Stepwise changes to a minibinder against HypA

The target was the hydrogenase maturation factor HypA from Chlorobiaceae.

Target sequence: MHEMSIAMSVVEAVVDKAREEGGGKITGIDLVVGRLAGVEVESLKFCFGAAARGTLAEGAELVIEEPEGRGRCEACGAEFPVTSFYAKCSACGQFRVKIESGRELAVRSFTIE

Starting binder sequence: QKKKKTIKFNFDLSGGPMATIFKSKDPLKVYRRRLRIFKRVYKELKKSYSKKTVKAIKDDMESFKRTFKEEKKKYGLQ

The two are predicted to dock like this:
């Protein structure tokens, strides 16, 4: 389960940045976790609570965007949502799909009060 | 109304936990802190939760310890 490690990285990153910005209580964190990133969002939320305890980020609300996997067929050019790295083109049936998005894993922004 | 300040950050996490440790000012300090949190969570879950969940946290902790030992030689932290 990598969610605990990810949660700790999130807390460290936002706390370090908040201190550089003059401090303050971190009350909200905006994450992007693509649907192909291999991260279970509910597990990540639980692990964040544990990781944030005793820090400036304790109790912060996580707002998580979960972009769909999207692919583009190299044979016919169709674009469509995908749920795996080895996708069949929904338009022409060939396995020539390039993954265009869905692998995002990042902290976009956070809020200090 | 309370004042809010939103910090745009765009901090990439896709490099994994070792990348975030070794980009820090003090990787050993970060390692020790993370290990302490792992141990705390493991101890608390062991009291209350399913053996499967407890095992998952323990396995993640052991993998984290092993991977750090392997990677610190690469980053010159002996």
């Amino acid at each position: 389960m990598h969610e605990m490690s990810i949660a700790m990285s999130v807390v460290e990153a936002v706390v370090d940045k908040a201190r550089e910005e003059g401090g303050g209580k971190i009350t909200g964190i905006d994450l992007v976790v693509g649907r192909l990133a291999g991260v279970e969002v509910e597990s990540l939320k639980f692990c964040f609570g544990a990781a944030a305890r005793g820090t400036l980020a304790e109790g912060a609300e996580l707002v998580i965007e979960e972009p769909e996997g999207r692919g583009r067929c190299e044979a016919c050019g169709a674009e469509f949502p995908v749920t795996s790295f080895y996708a069949k083109c929904s338009a022409c049936g060939q396995f020539r799909v390039k993954i265009e998005s869905g692998r995002e894993l990042a902290v976009r922004s956070f809020t200090i009060e | 109304q309370k004042k809010k300040k939103t910090i745009k950050f765009n901090f990439d996490l896709s490099g994994g936990p070792m990348a975030t440790i070794f980009k820090s000012k003090d990787p050993l300090k970060v390692y020790r802190r993370r290990l302490r949190i792992f141990k705390r969570v493991y101890k608390e879950l062991k009291k209350s939760y399913s053996k499967k969940t407890v095992k998952a946290i323990k396995d993640d902790m052991e993998s984290f310890k092993r991977t750090f030992k392997e990677e610190k030689k690469k980053y010159g932290l002996q």

All structures and outcomes were computed rather than measured, with each effect judged by comparing predicted interfaces.

Step 1 changed the binder from I to L at position 7 and T to N at position 20. I7 lay against target K17, E21 and F110, and T20 hydrogen-bonded to target S9. Predicted binding was unchanged, so the starting design stayed. The K17 contact and S9 bond disappeared while L7 kept its backbone bond to F110, suggesting that neither lost interaction was essential.

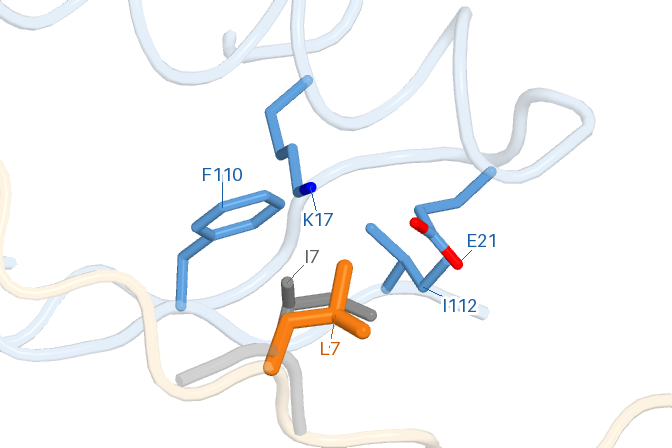
I to L at position 7 near target K17, E21 and F110, with the old side chain gray, the new one orange and target residues blue. Dashes in these pictures mark polar contacts in a single prediction; the text goes by what most predictions agree on, which may be fewer bonds.

Step 2 changed K to G at position 5, where the lysine formed a salt bridge with target E21. This was predicted to be neutral and was not kept. G5 preserved a backbone bond to target I112, and binder K3 took over the salt bridge, perhaps compensating.

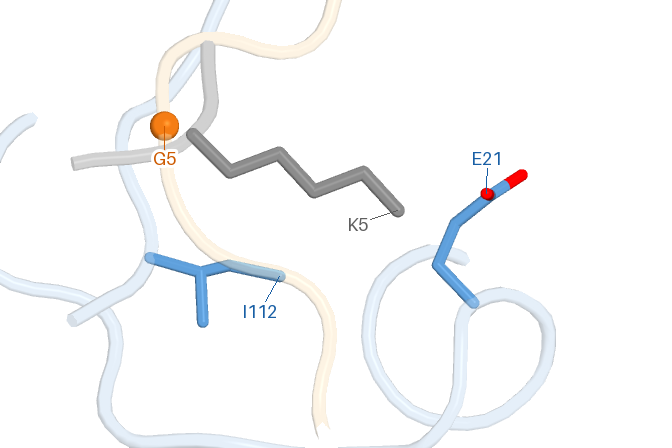
K to G at position 5, beside target E21 and I112.

Step 3 combined F to Y at position 11 with R to Q at position 34. F11 touched target A13, while R34 met target M8, hydrogen-bonded to S9 and paired with the charge of E12. The variant ranked about the same and was set aside. Y11 behaved like F11, and Q34 retained only M8, although a new contact between binder V30 and target E12 may have offset the loss.

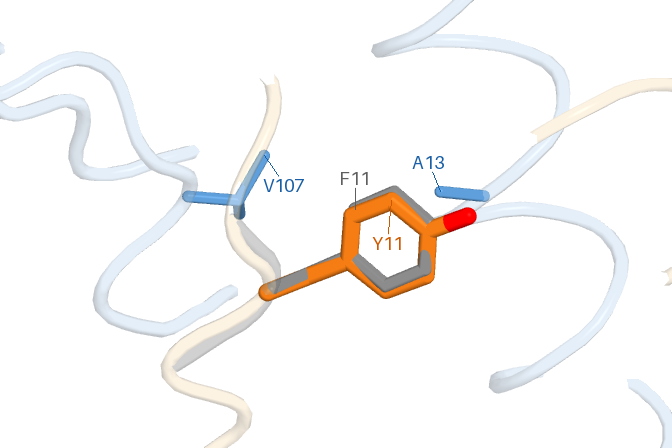
F to Y at position 11, with target A13 and V107.

Step 4 introduced D to E at position 60 and S to E at position 63, in the binder's third helix. D60 only grazed the target's N-terminus, and S63 had no lasting contact. Predicted binding was improved, and both changes were carried forward. E60 rested against target H2 and M4 and hydrogen-bonded to S5 and the backbone of M4 and S5, whereas E63 merely brushed H2. The longer E60 probably let its carboxylate cap the start of the target helix, though the two changes were not separated.

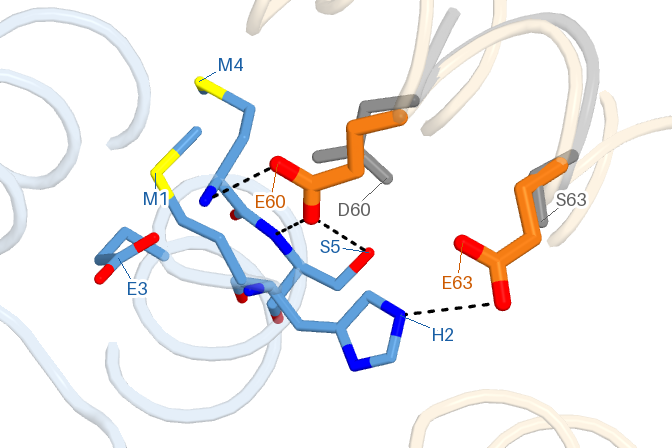
D to E at position 60 and S to E at position 63, with target M1 through S5.

Step 5 changed P to T at position 17, which touched target S5. With predicted binding unchanged, proline stayed. T17 made the same contact, so the ring appeared dispensable.

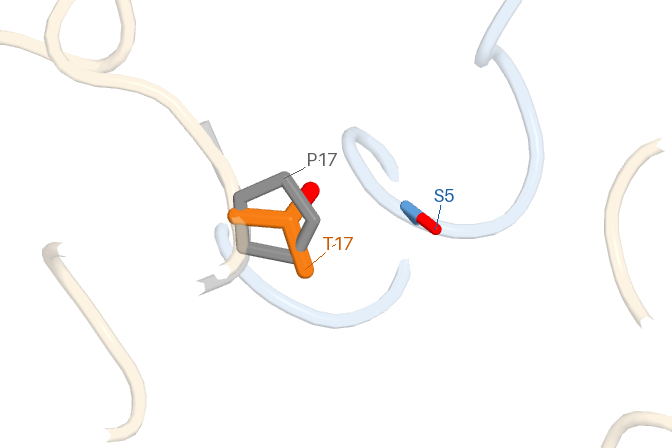
P to T at position 17, next to target S5.

Step 6 paired F to L at position 9 with R to M at position 34. F9 sat between a target helix and strand, among A13, V14, K17, V107 and F110, and R34 contacted target M8, S9 and E12. The pair ranked higher and became the best design so far. L9 kept the same neighbors, M34 traded polar bonds for packing against M8 and E12, and binder T20 gained contacts with S9 and E12, including a hydrogen bond to S9. Aliphatic side chains may suit these largely nonpolar surfaces, but neither change could be credited alone.

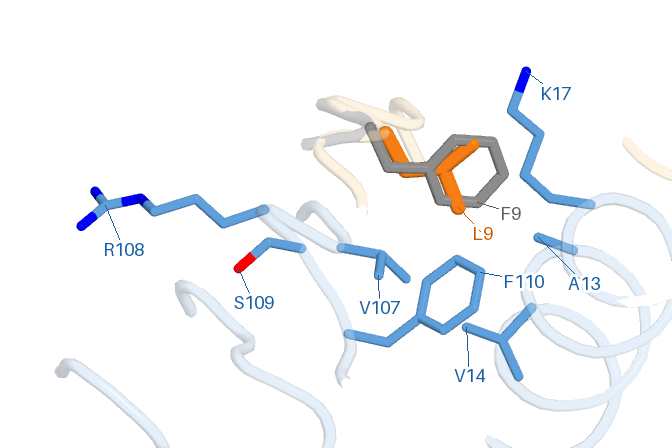
F to L at position 9, among target A13, V14, K17, V107 and F110.

Step 7 made two changes in the second helix, L to K at position 28 and V to T at position 30. L28 had no stable target partner, and V30 touched target E12. They were predicted to be neutral and were dropped. K28 stayed off the interface, and T30, similar in shape to valine, still met E12.

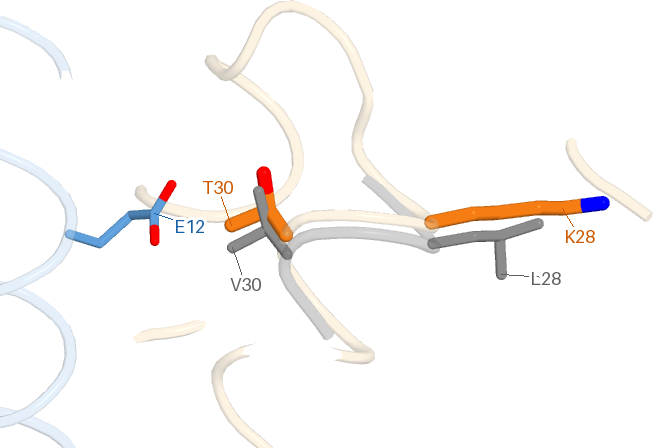
V to T at position 30 and L to K at position 28, with target E12.

Step 8 changed K to L at position 4 and I to F at position 57, which touched target T111 and M4, respectively. Predicted binding was unchanged, and neither was retained. L4 additionally reached target E113 and F57 remained on M4, so extra nonpolar surface here seemed to add little.

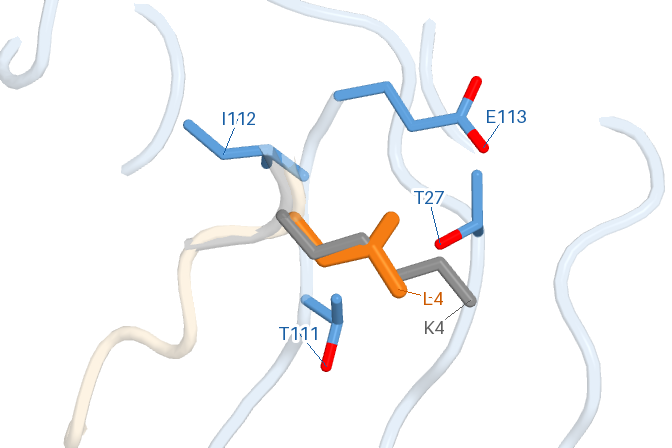
K to L at position 4, near target T111 and E113.

Step 9 tested L to I at position 45 with E to R at position 60. L45 contacted target F46, and E60 was hydrogen-bonded to the start of the target's first helix. The combination was predicted to be deleterious and was discarded. I45 still touched F46, but R60 lost the hydrogen bonds and met only target M1. Arginine was the likelier cause, since it cannot accept bonds from backbone amides as a carboxylate does.

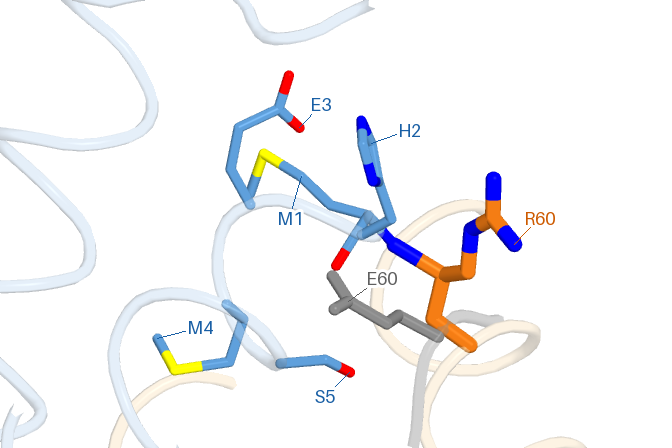
E to R at position 60, with target M1 through S5.

Step 10 changed K to S at position 4 and I to M at position 7. K4 touched target T111, and I7 lay against target K17, E21, F110 and I112. The variant ranked level with the best design so far and was not adopted. S4 shifted to target E113, M7 kept only E21 and F110, and binder K5 lost its salt bridge. The surviving backbone pairing may have mattered more than these side chains.

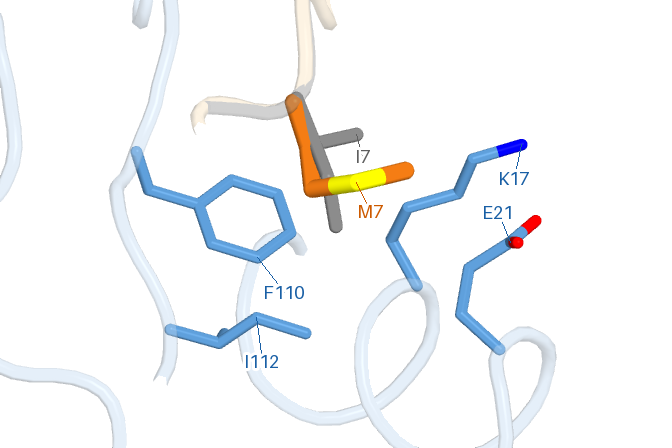
I to M at position 7, with target K17, E21, F110 and I112.

Step 11 combined L to K at position 9 with F to L at position 38. L9 occupied the groove around target V14, V107 and F110, while F38 covered target M4 and M8. Predicted binding was greatly reduced, and both were rejected. K9 kept only its backbone bond to target R108, neighboring binder N10 lost its backbone bonds to V107 and R108, and L38 lost M4. A charge probably could not settle in the nonpolar groove and disturbed the strand pairing, although the smaller L38 may have contributed.

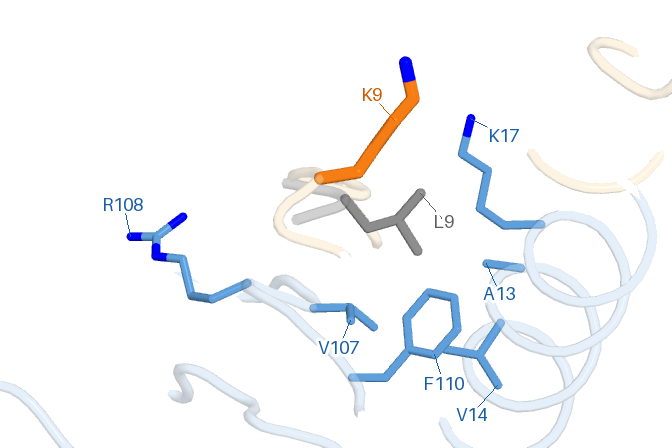
L to K at position 9, among target V14, V107, R108 and F110.

Step 12 changed I to T at position 37, which rested on target M8 and A51. This was predicted to be beneficial and was carried forward. The smaller, more polar T37 touched the same residues, so the contacts did not explain the gain.

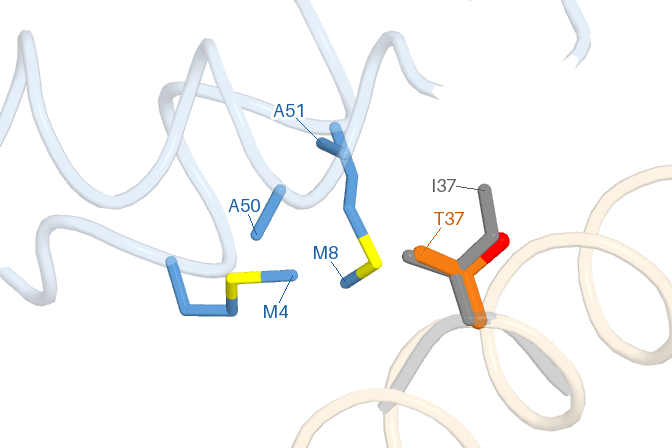
I to T at position 37, near target M8 and A51.

Step 13 changed F to V at position 11, which touched target A13 and shared a backbone bond with target V107. The ranking held steady, and phenylalanine stayed. V11 preserved both interactions, suggesting that an aromatic ring was unnecessary.

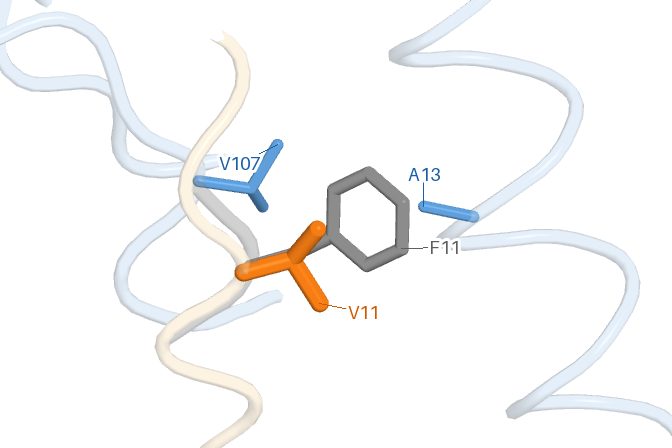
F to V at position 11, beside target A13 and V107.

Step 14 changed L to W at position 45, where leucine reached only target F46. Predicted binding was improved, making this the best design so far. W45 spanned target M4, F46 and A50. Its broad indole ring probably covered a hydrophobic patch across two target helices that neither leucine nor isoleucine had bridged.

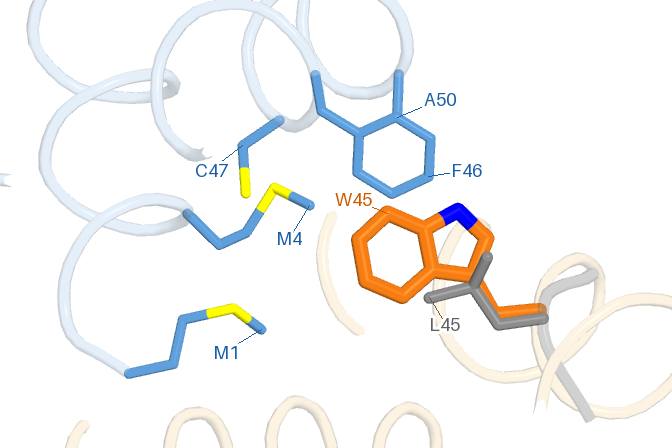
L to W at position 45, with target M4, F46 and A50.

Step 15 changed R to H at position 33, a salt-bridge partner of target E12. The change was predicted to be neutral and was left out. H33 scarcely reached E12, implying that the bridge contributed little.

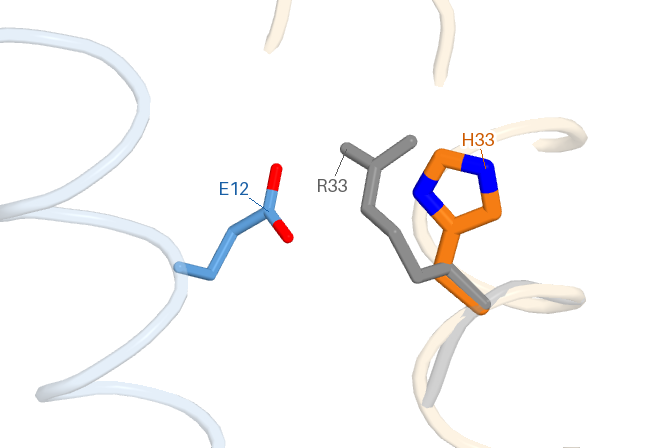
R to H at position 33, next to target E12.

Step 16 altered two loop residues, K to V at position 4 and S to T at position 14. K4 lay against target T111 and E113, and S14 skimmed target L105. Predicted binding was unchanged, and neither was kept. V4 held the same partners and T14 packed against L105, apparently too small an addition to matter.

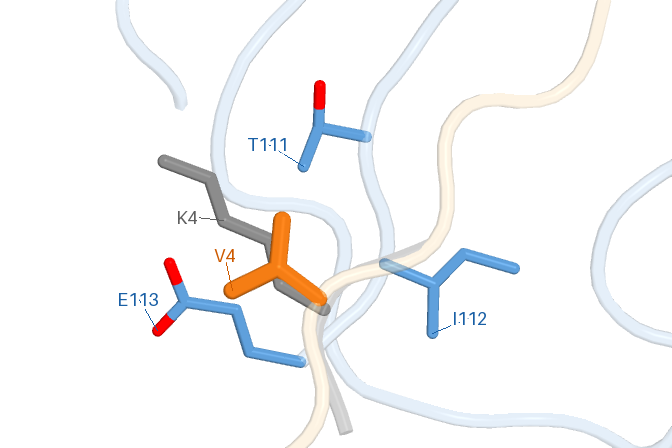
K to V at position 4, near target T111 and E113.

Step 17 changed M to F at position 34, which contacted target M8 and E12. The variant ranked about equally, so methionine remained. F34 also touched target S9, but methionine seemed to supply enough packing already.

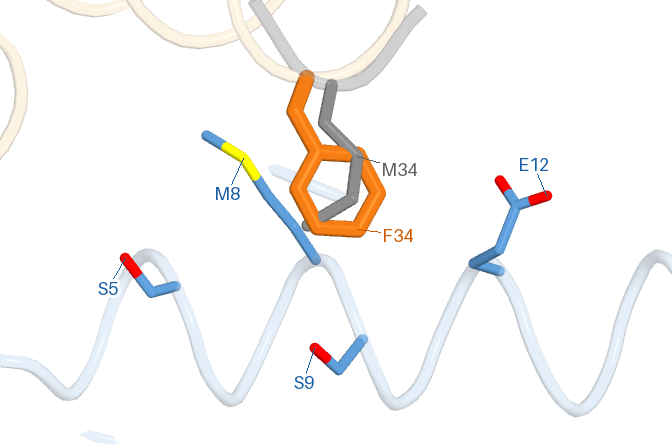
M to F at position 34, with target M8, S9 and E12.

Step 18 changed K to E at position 5, where lysine paired with target E21 and touched target I112. The charge reversal was predicted to be neutral and was not adopted. E5 sat near the like-charged E21 yet kept its backbone bond to I112. As with glycine, the main chain appeared to be what counted.

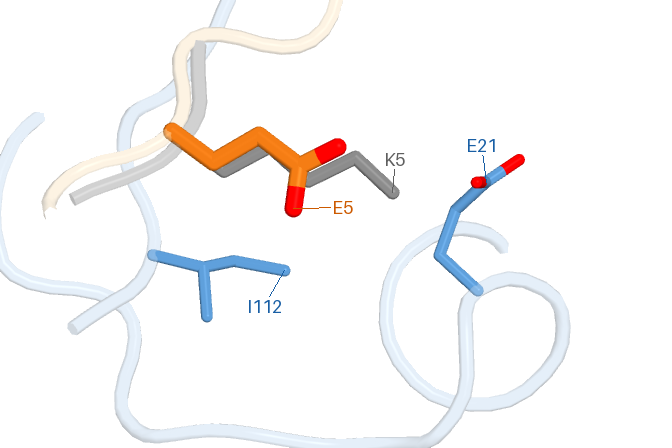
K to E at position 5, beside target E21 and I112.

The overall best design came from step 14 and carried the new residues L9, M34, T37, W45, E60 and E63. It ranked far higher than the start, and its interface was predicted with confidence.

Final binder sequence: QKKKKTIKLNFDLSGGPMATIFKSKDPLKVYRRMLRTFKRVYKEWKKSYSKKTVKAIKDEMEEFKRTFKEEKKKYGLQ

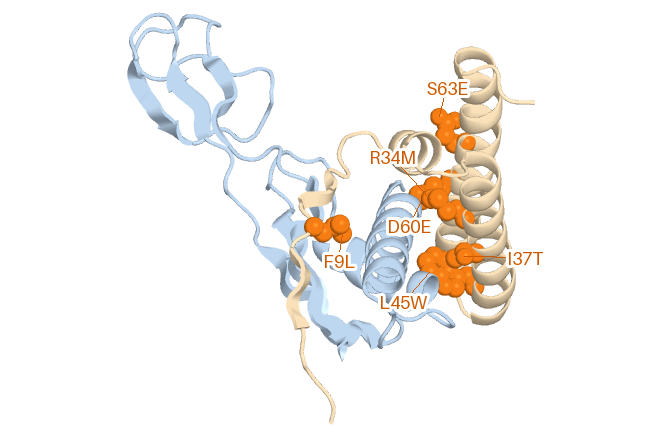
The final complex, with the target pale blue, the binder pale orange and side chains that differ from the start as orange spheres.

The predictions favored a binder that paired its backbone with the target strand from L105 to I112 and covered the nonpolar faces of the neighboring helices. On the binder, this meant a hydrophobic residue such as leucine at position 9, a large aromatic at 45 and a glutamate at 60 to reach the start of the target's first helix. Around target M8, they favored threonine over isoleucine at binder position 37 and accepted methionine or phenylalanine at 34, with F38 retained. Binder positions 4, 5, 7 and 11 tolerated the side chains tried, and individual salt bridges to target E12 and E21 appeared optional. The predictions argued against a positive charge at binder position 9 or 60, and possibly a smaller residue at 38, although each was tested only alongside another change.